Binding a putative bacterial nucleotidyltransferase with a two-helix minibinder

Target sequence: MNKQVLDLSSFAKAVKTLKEALAEHAKDKTNLFVRDSVIQRFEYTYELSHKMLKRFLLYSEFSGQDIAEMVFSNIIRTANEKGLLLNNLEKWEEYRKIRNMTSHTYDEIKAKLVVAIVPEFLQEAVFLLEQLQQRSKKL

Starting binder sequence: MPIDESKLTPLERVVLESHREIAAHLEEEMAETEALMAHYKDLDPAEYAAVVKERRQLQDIIEDAQRFSRRFRAYVARRQAQ

Computed backbone of the complex, before any changes:
């Protein structure tokens, strides 16, 4: 595959709408449907953040096949070393664990954990988006 | 269960529009993911496998969104029937 410009438009929109959902939740923390929106947008934004990070590393490294098979911890460590992330592996593992909780068994528990972590994750996602935007201009 | 959209409260309207916006985003992401699967299928087995895994994760998010929408619509329908 020829090297391509990294398309960040979906990730940028996901970060923006997560920020908006969190602001709406702050206005009325008892509205369970606004809280559901925060959860949905966290899951979507997290998925896109990991996808964009992996895509960026693939586009910027000669060993694209090796990056495609890299485990989560190596991707996060590499990204951290390159200055793409605010937080370390321990925090990113926390985001991953919360994202991977099933909604069937722990709906209220998951909702509380997501609401608690989203402000911090949002700061991380904003930082990552800014770093990717700056660096993808050099690709 | 059908709801009367002309009788939504302002907050209910915001929630319904958020559900529609998320569904539209997820539909776009699924289409892109499936296009990438088709692209790599016979070109790059490792990338194909990675994109297949990404599609499974995206499907889980879509199913969550559908559950939230059904719960919201059931709530609105009950309120409107009172």
């Amino acid at each position: 595959m020829n090297k391509q410009v990294l398309d960040l438009s979906s990730f940028a929109k996901a970060v923006k709408t997560l920020k908006e959902a969190l602001a709406e939740h702050a206005k009325d923390k008892t509205n369970l449907f606004v809280r559901d929106s925060v959860i949905q947008r966290f899951e979507y934004t997290y998925e896109l953040s990991h996808k964009m990070l992996k895509r960026f590393l693939l586009y910027s490294e000669f060993s694209g096949q090796d990056i495609a098979e890299m485990v989560f911890s190596n991707i996060i460590r590499t990204a951290n070393e390159k200055g793409l992330l605010l937080n370390n592996l321990e925090k990113w593992e926390e985001y991953r664990k919360i994202r991977n909780m099933t909604s069937h068994t722990y709906d209220e528990i998951k909702a509380k954990l997501v609401v608690a972590i989203v402000p911090e994750f949002l700061q991380e996602a904003v930082f990552l988006l800014e770093q990717l935007q700056q660096r993808s201009k050099k690709l | 269960m059908p709801i009367d959209e002309s009788k939504l409260t302002p907050l209910e309207r915001v929630v319904l529009e958020s559900h529609r916006e998320i569904a539209a985003h997820l539909e776009e992401e699924m289409a892109e993911t499936e296009a990438l699967m088709a692209h790599y299928k016979d070109l790059d087995p490792a990338e194909y496998a990675a994109v297949v895994k990404e599609r499974r994760q995206l499907q889980d998010i879509i199913e969550d969104a559908q559950r939230f929408s059904r719960r919201f619509r059931a709530y609105v329908a009950r309120r409107q029937a009172q």

The target is a putative bacterial nucleotidyltransferase, or possibly one domain of it. Its site is mostly helical: F33 and V34 form a nonpolar patch at one end, Q40, R41 and Y44 occupy the middle beside the acidic E43 and E47, and K51, K54 and R55 make the other end basic. The 82-residue binder lays two helices along this surface. Every structure and outcome here is an unverified prediction from a computational model.

If V15M/S18Y/I22S/H39W goes ahead, the running best, initially the starting design, is predicted to remain by far the better binder. No reliable pose emerges. On the binder's first helix, V15 rested on target F33, S18 hydrogen-bonded to target S37 and R41, and I22 lay against target Q40 and R41, while H39 had no lasting contact. Crowding at 18 or lost bulk at 22 could each be responsible.

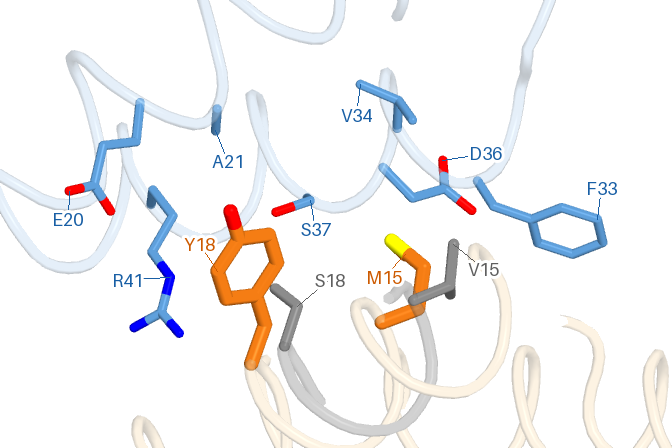
S18Y and V15M near target F33, S37 and R41, with old side chains gray, new ones orange and target residues blue. Here and below, any dashes link polar atoms that lie close in one sampled model; the discussion ignores those that don't recur across predictions.

The H39L/F68L variant's modelled grip is about as tight as before, and it is set aside. Binder position 39 stays out of contact. At 68, on the second helix, leucine keeps phenylalanine's contacts with target D36 and Q40 but misses I39, suggesting that the ring is dispensable.

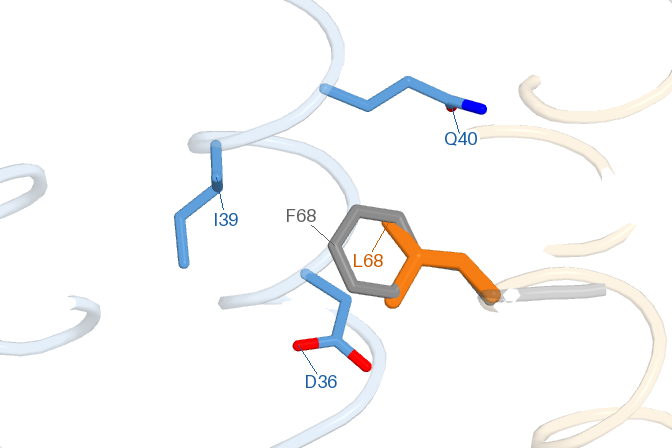
F68L beside target D36, I39 and Q40.

If H19F/H25F/H39Y/F68E is tested, it should come out far behind the running best. The model cannot place it with confidence. Binder H25 lay against target K13 and Y44, whereas H19 and H39 contributed little contact. Glutamate at 68 would bring negative charge near target D36, a plausible but unisolated cause.

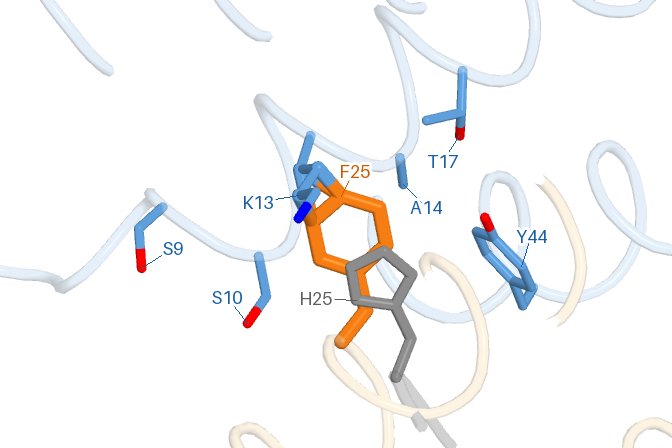
H25F near target S10, K13 and Y44.

Bearing E21Q/F68G, the binder is predicted to bind less strongly, again with an uncertain pose. Glutamine cannot reproduce the salt bridge from binder E21 to target R41. Glycine at 68 removes a packing side chain altogether and tends to destabilize helices.

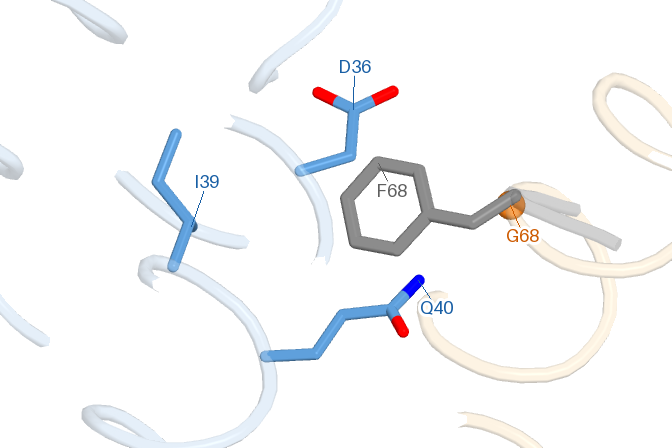
F68G beside target D36, I39 and Q40.

E29D/Y75H is expected to raise affinity greatly, and becomes the running best. The shorter acid at binder position 29 gives up a salt bridge to target K51, keeps its hydrogen bond to target S10 and adds one to target Y44. Binder I22 now reaches that tyrosine too, while H75 rests on target F33 as Y75 did. A closer fit around target Y44 may explain the gain, though neither mutation is tested alone.

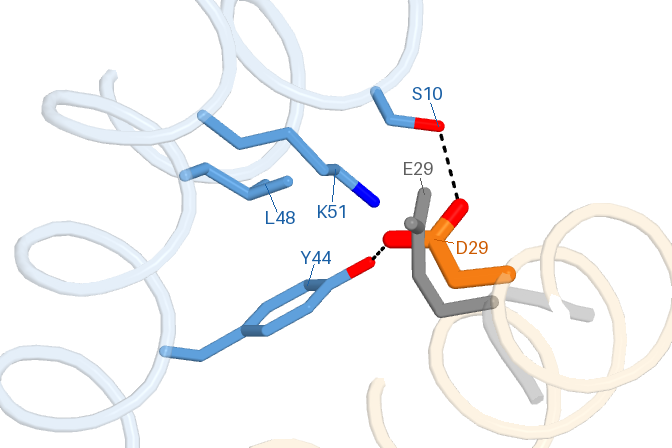
E29D among target S10, Y44, L48 and K51.

If I22F/D64K goes ahead, the running best is predicted to be outperformed by a wide margin, so both mutations are kept. Binder F22 offers a larger surface to the same target residues, Q40, R41 and Y44. At 64, an aspartate uncomfortably close to target E43 becomes a lysine that pairs with it and hydrogen-bonds to target S103 in a loop. Together these apparently outweigh the lysine's proximity to target R99 and the loss of binder E21's salt bridge.

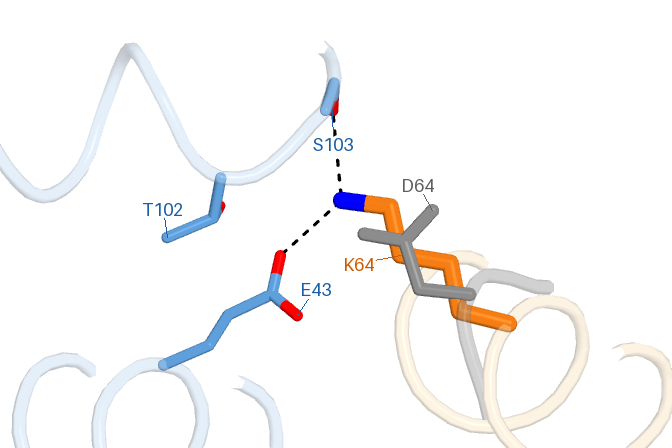
D64K beside target E43, T102 and S103.

The E54M/A65M variant's computed grip is far looser than before. Methionine at binder position 54 still lies against target K51 but cannot form glutamate's salt bridge with target R55. M65 only grazes target Q40, as alanine did, and the neighbouring binder K64 stops packing against target S103. The bulk at 65 may matter more than the missing charge.

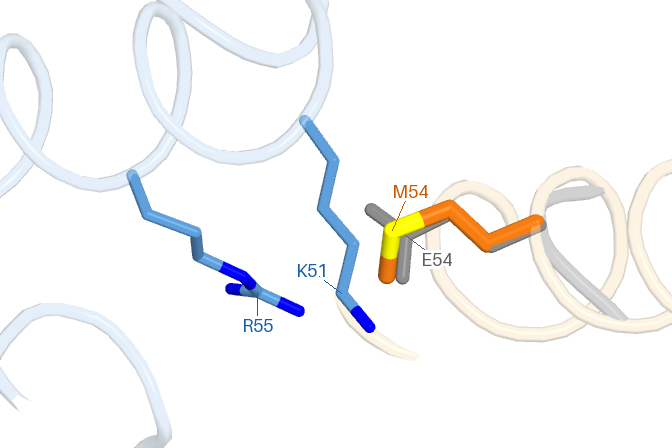
E54M beside target K51 and R55.

If I61V/F72I is tested, it should fall far behind the running best. Valine at binder position 61 retains target Y44 but no longer reaches E43. Isoleucine at 72 still meets target F33, without a ring to set against it. Both side chains shrink, so poorer packing is a reasonable inference.

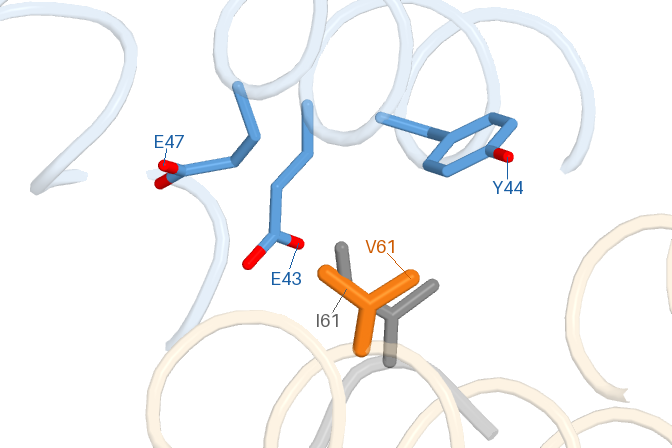
I61V beside target E43, Y44 and E47.

Bearing F22G/H25S/K64N/R71M, the binder is predicted to bind much less strongly, and its pose shifts. G22 scarcely reaches target Q40 and Y44, and S25 loses target S10, K13 and A14. N64 and M71 forfeit salt bridges to target E43 and D36, respectively. New hydrogen bonds from N64 to target T102 and T105 evidently do not compensate.

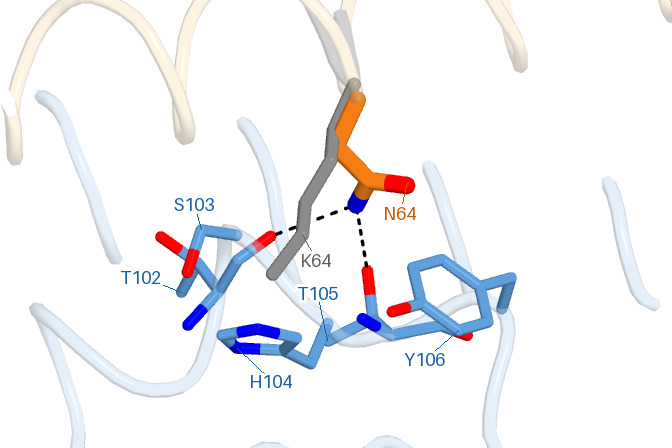
K64N near target T102, S103 and T105, with the old binder overlaid on the new pose.

V15R/E32D/Y40H/I61Y is expected to lower affinity sharply. Binder R15 settles against target V34, D32 remains near the like-charged target D7, and H40 stays out of contact. Y61 adds packing on target E47 and a hydrogen bond to target R99, yet binder L11 and V14 lose contacts along the first helix. The bulkier residues may disturb how the binder sits, although the contacts give no clear cause.

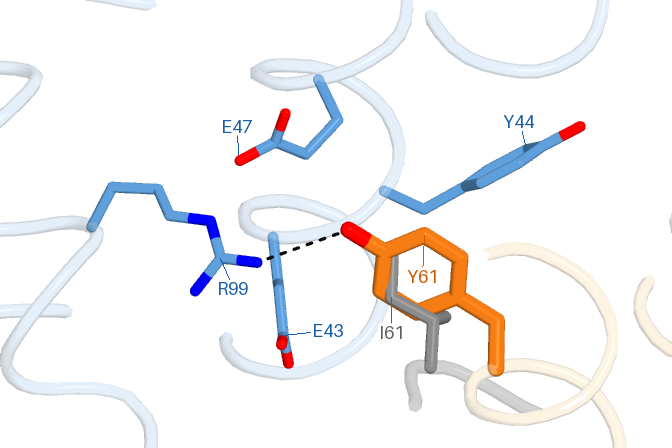
I61Y among target E43, Y44, E47 and R99.

If L26I/F68H goes ahead, the running best is predicted to be roughly matched, and it stays in place. Binder I26 meets target Y44 as leucine did, while H68 keeps target Q40 but loses F33 and D36. Binder E21 regains its salt bridge to target R41, and D29 loses one it had recovered with target K51. These exchanges seem to balance.

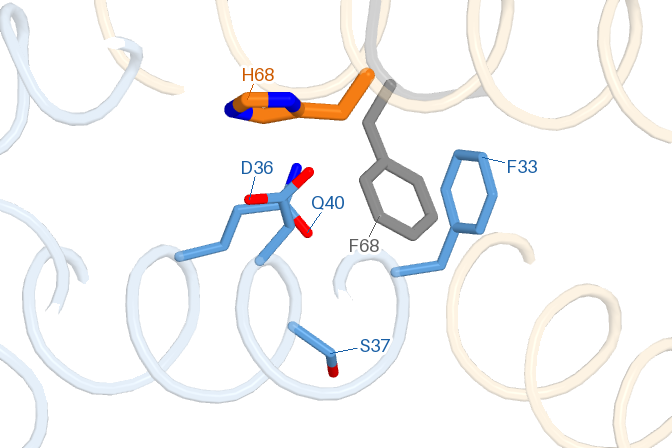
F68H near target F33, D36 and Q40.

The K64F/F72Y variant's predicted grip is much looser than before, with no dependable pose. Phenylalanine at binder position 64 can supply neither the charge for target E43 nor the hydrogen bond to target S103. Tyrosine at 72 adds a hydroxyl where the binder met the nonpolar target F33, which may also be costly.

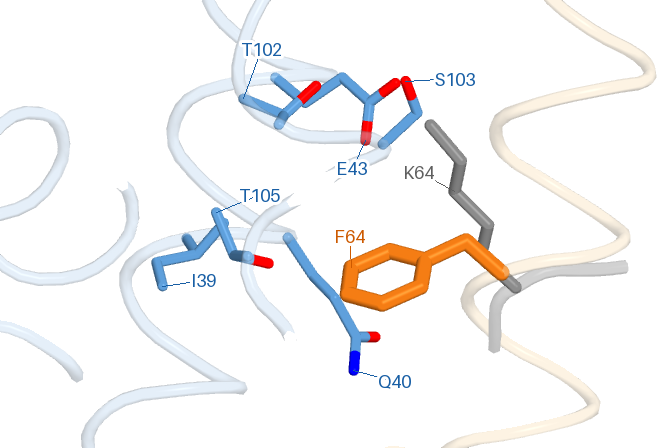
K64F near target E43, T102 and S103.

If L11V/E54A is tested, it should come out about level with the running best, which is retained. Binder V11 only brushes target N31 and V34, and A54 loses both target K51 and R55. Neither set of contacts appears essential, which casts more suspicion on A65M in the earlier E54M/A65M pair.

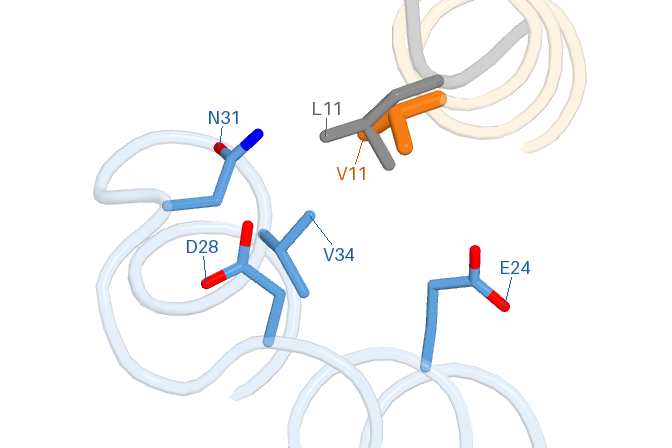
L11V near target N31 and V34.

Bearing S18R/L36K/E47H/F72E, the binder is modelled as binding far less strongly. R18 trades serine's hydrogen bonds to target R41 for a salt bridge with target E20, and binder H47 remains marginal. K36 sets a positive charge beside target R55, while E72 presses a carboxylate toward target F33. Both are poor chemical matches and could contribute.

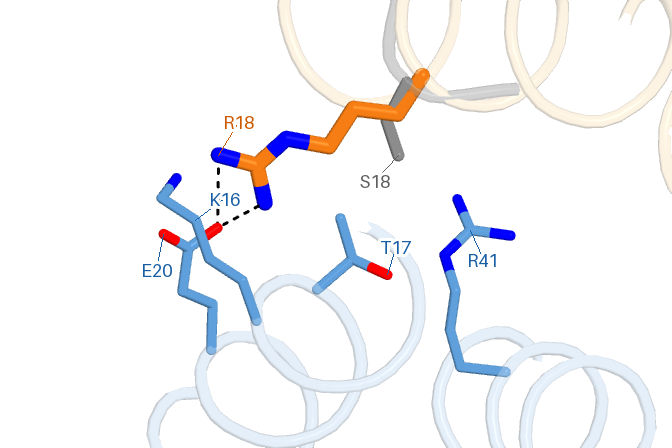
S18R near target E20 and R41, with the old binder overlaid on the new pose.

F22L/D29E/A46L/F72Y is expected to reduce affinity steeply. Binder L22 and Y72 keep their predecessors' partners, and L46 comes to rest on target Q65. E29 reaches target S10 and L48 but loses the hydrogen bond to target Y44, from which binder I61 also withdraws. Two of these mutations retreat from earlier gains, consistent with the fit around that tyrosine mattering.

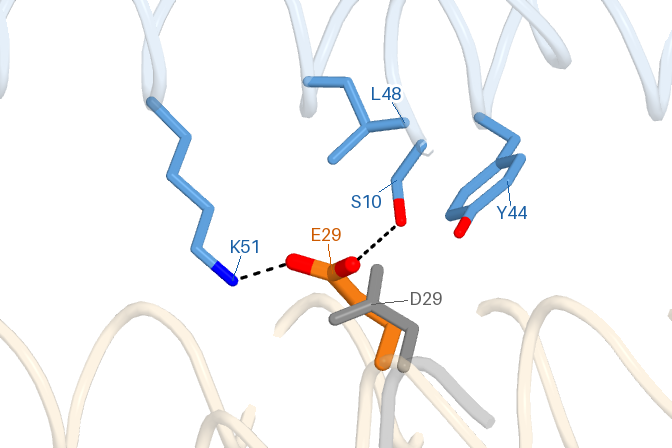
D29E among target S10, Y44, L48 and K51.

If E54R/A65L goes ahead, the running best is predicted to stay much the better binder. The pose shifts, and binder R54 leaves target K51 and R55 to pair with target E47. L65 makes hardly any contact. Either the charge reversal near a basic patch or, once more, added bulk at 65 could be to blame.

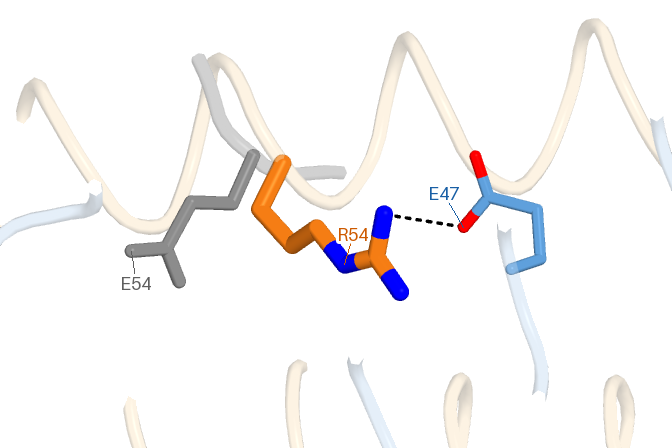
E54R beside target E47, with the old binder overlaid on the new pose.

The L36E/E47V/A49R/Q57K variant's computed grip is tighter than before, making it the running best. Where leucine hardly reached target R55, binder E36 forms salt bridges with both target K51 and R55. Binder K57 pairs with target E47, binder V47 lies against target L58, and R49 skims target Q65. Binder E54 also gains a bridge to target K54. Better charge matching probably helps, though the credit cannot be divided.

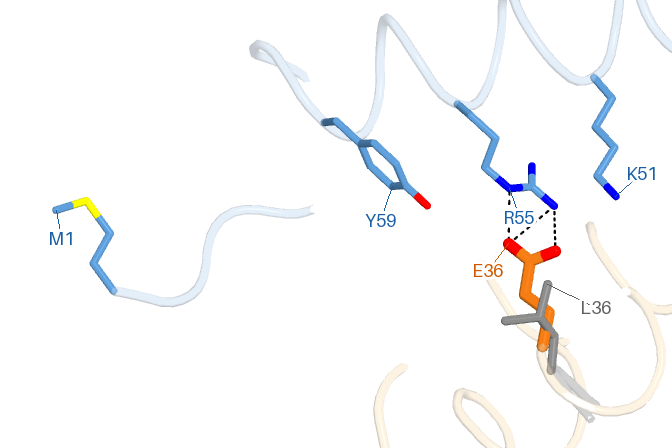
L36E near target K51, R55 and Y59.

If L11I/H25D is tested, it should finish about level with the running best, and it is not adopted. Binder I11 keeps target V34 but loses N31. D25 gives up target S10, A14 and Y44, retaining only K13, while binder E21 gains a salt bridge to target K16. Histidine's many contacts thus seem replaceable, perhaps because an acid suits the nearby lysines.

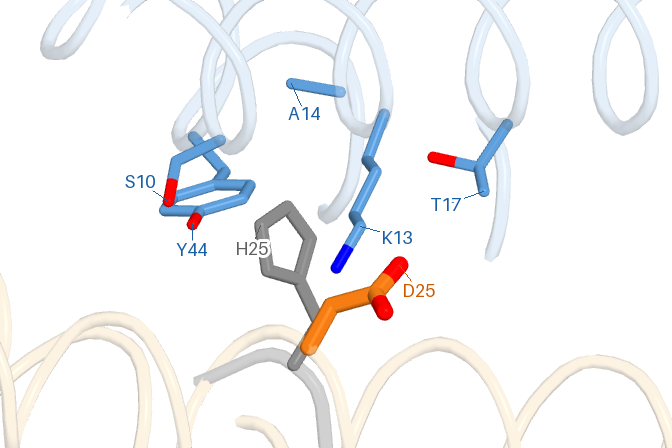
H25D near target S10, K13, A14 and Y44.

Bearing L26R/E36Q, the binder is predicted to bind much less strongly. R26 still lies against target Y44 and adds a hydrogen bond, but brings charge into a hydrophobic contact. Q36 replaces the salt bridges to target K51 and R55 with a neutral hydrogen bond to R55. Either change may contribute to the loss.

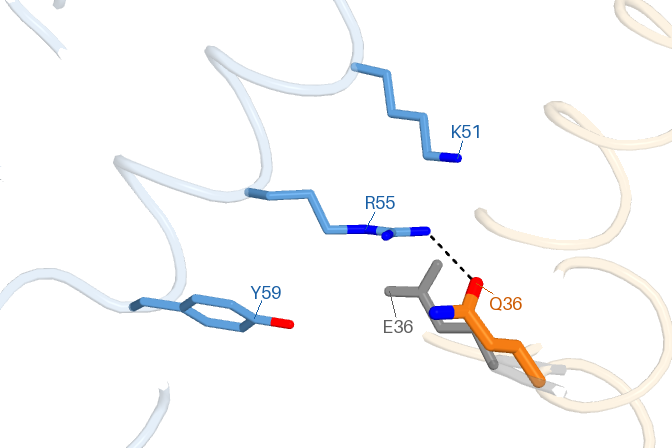
E36Q near target K51, R55 and Y59.

The best design overall carries I22F/E29D/L36E/E47V/A49R/Q57K/D64K/Y75H. Its interface is modelled with confidence, and it is predicted to bind far better than the start.

Final binder sequence: MPIDESKLTPLERVVLESHREFAAHLEEDMAETEAEMAHYKDLDPAVYRAVVKERRKLQDIIEKAQRFSRRFRAHVARRQAQ

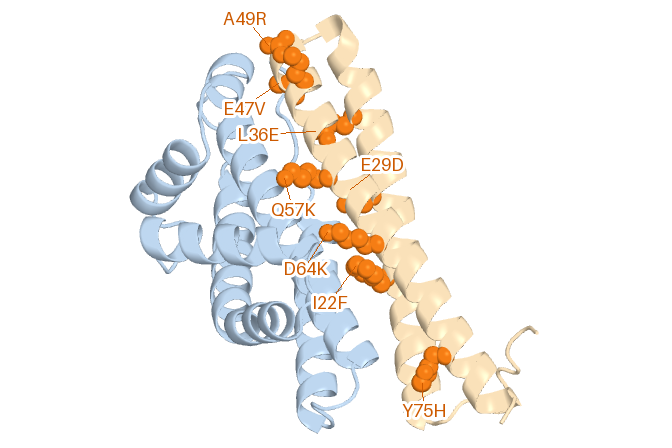
The final complex, with the target pale blue, the binder pale orange and side chains that differ from the start as orange spheres.

The predictions favor a binder that surrounds target Y44 with hydrophobic side chains: phenylalanine at 22, leucine or isoleucine at 26 and isoleucine at 61, with a short aspartate at 29 for hydrogen bonding. They favor phenylalanine at binder position 72 against target F33, and charges that complement each region: glutamate at 36 for target K51 and R55, and basic residues at 57, 64 and 71 for target E47, E43 and D36. Binder positions 11, 25 and 68 tolerate some variation, and 54 accepts alanine. The predictions disfavor bulk at binder positions 18 and 65, glycine at 22 or 68, positive charge facing the target's basic end, and loss of the lysine at 64. Because mutations always came in groups, these preferences are inferences about individual positions.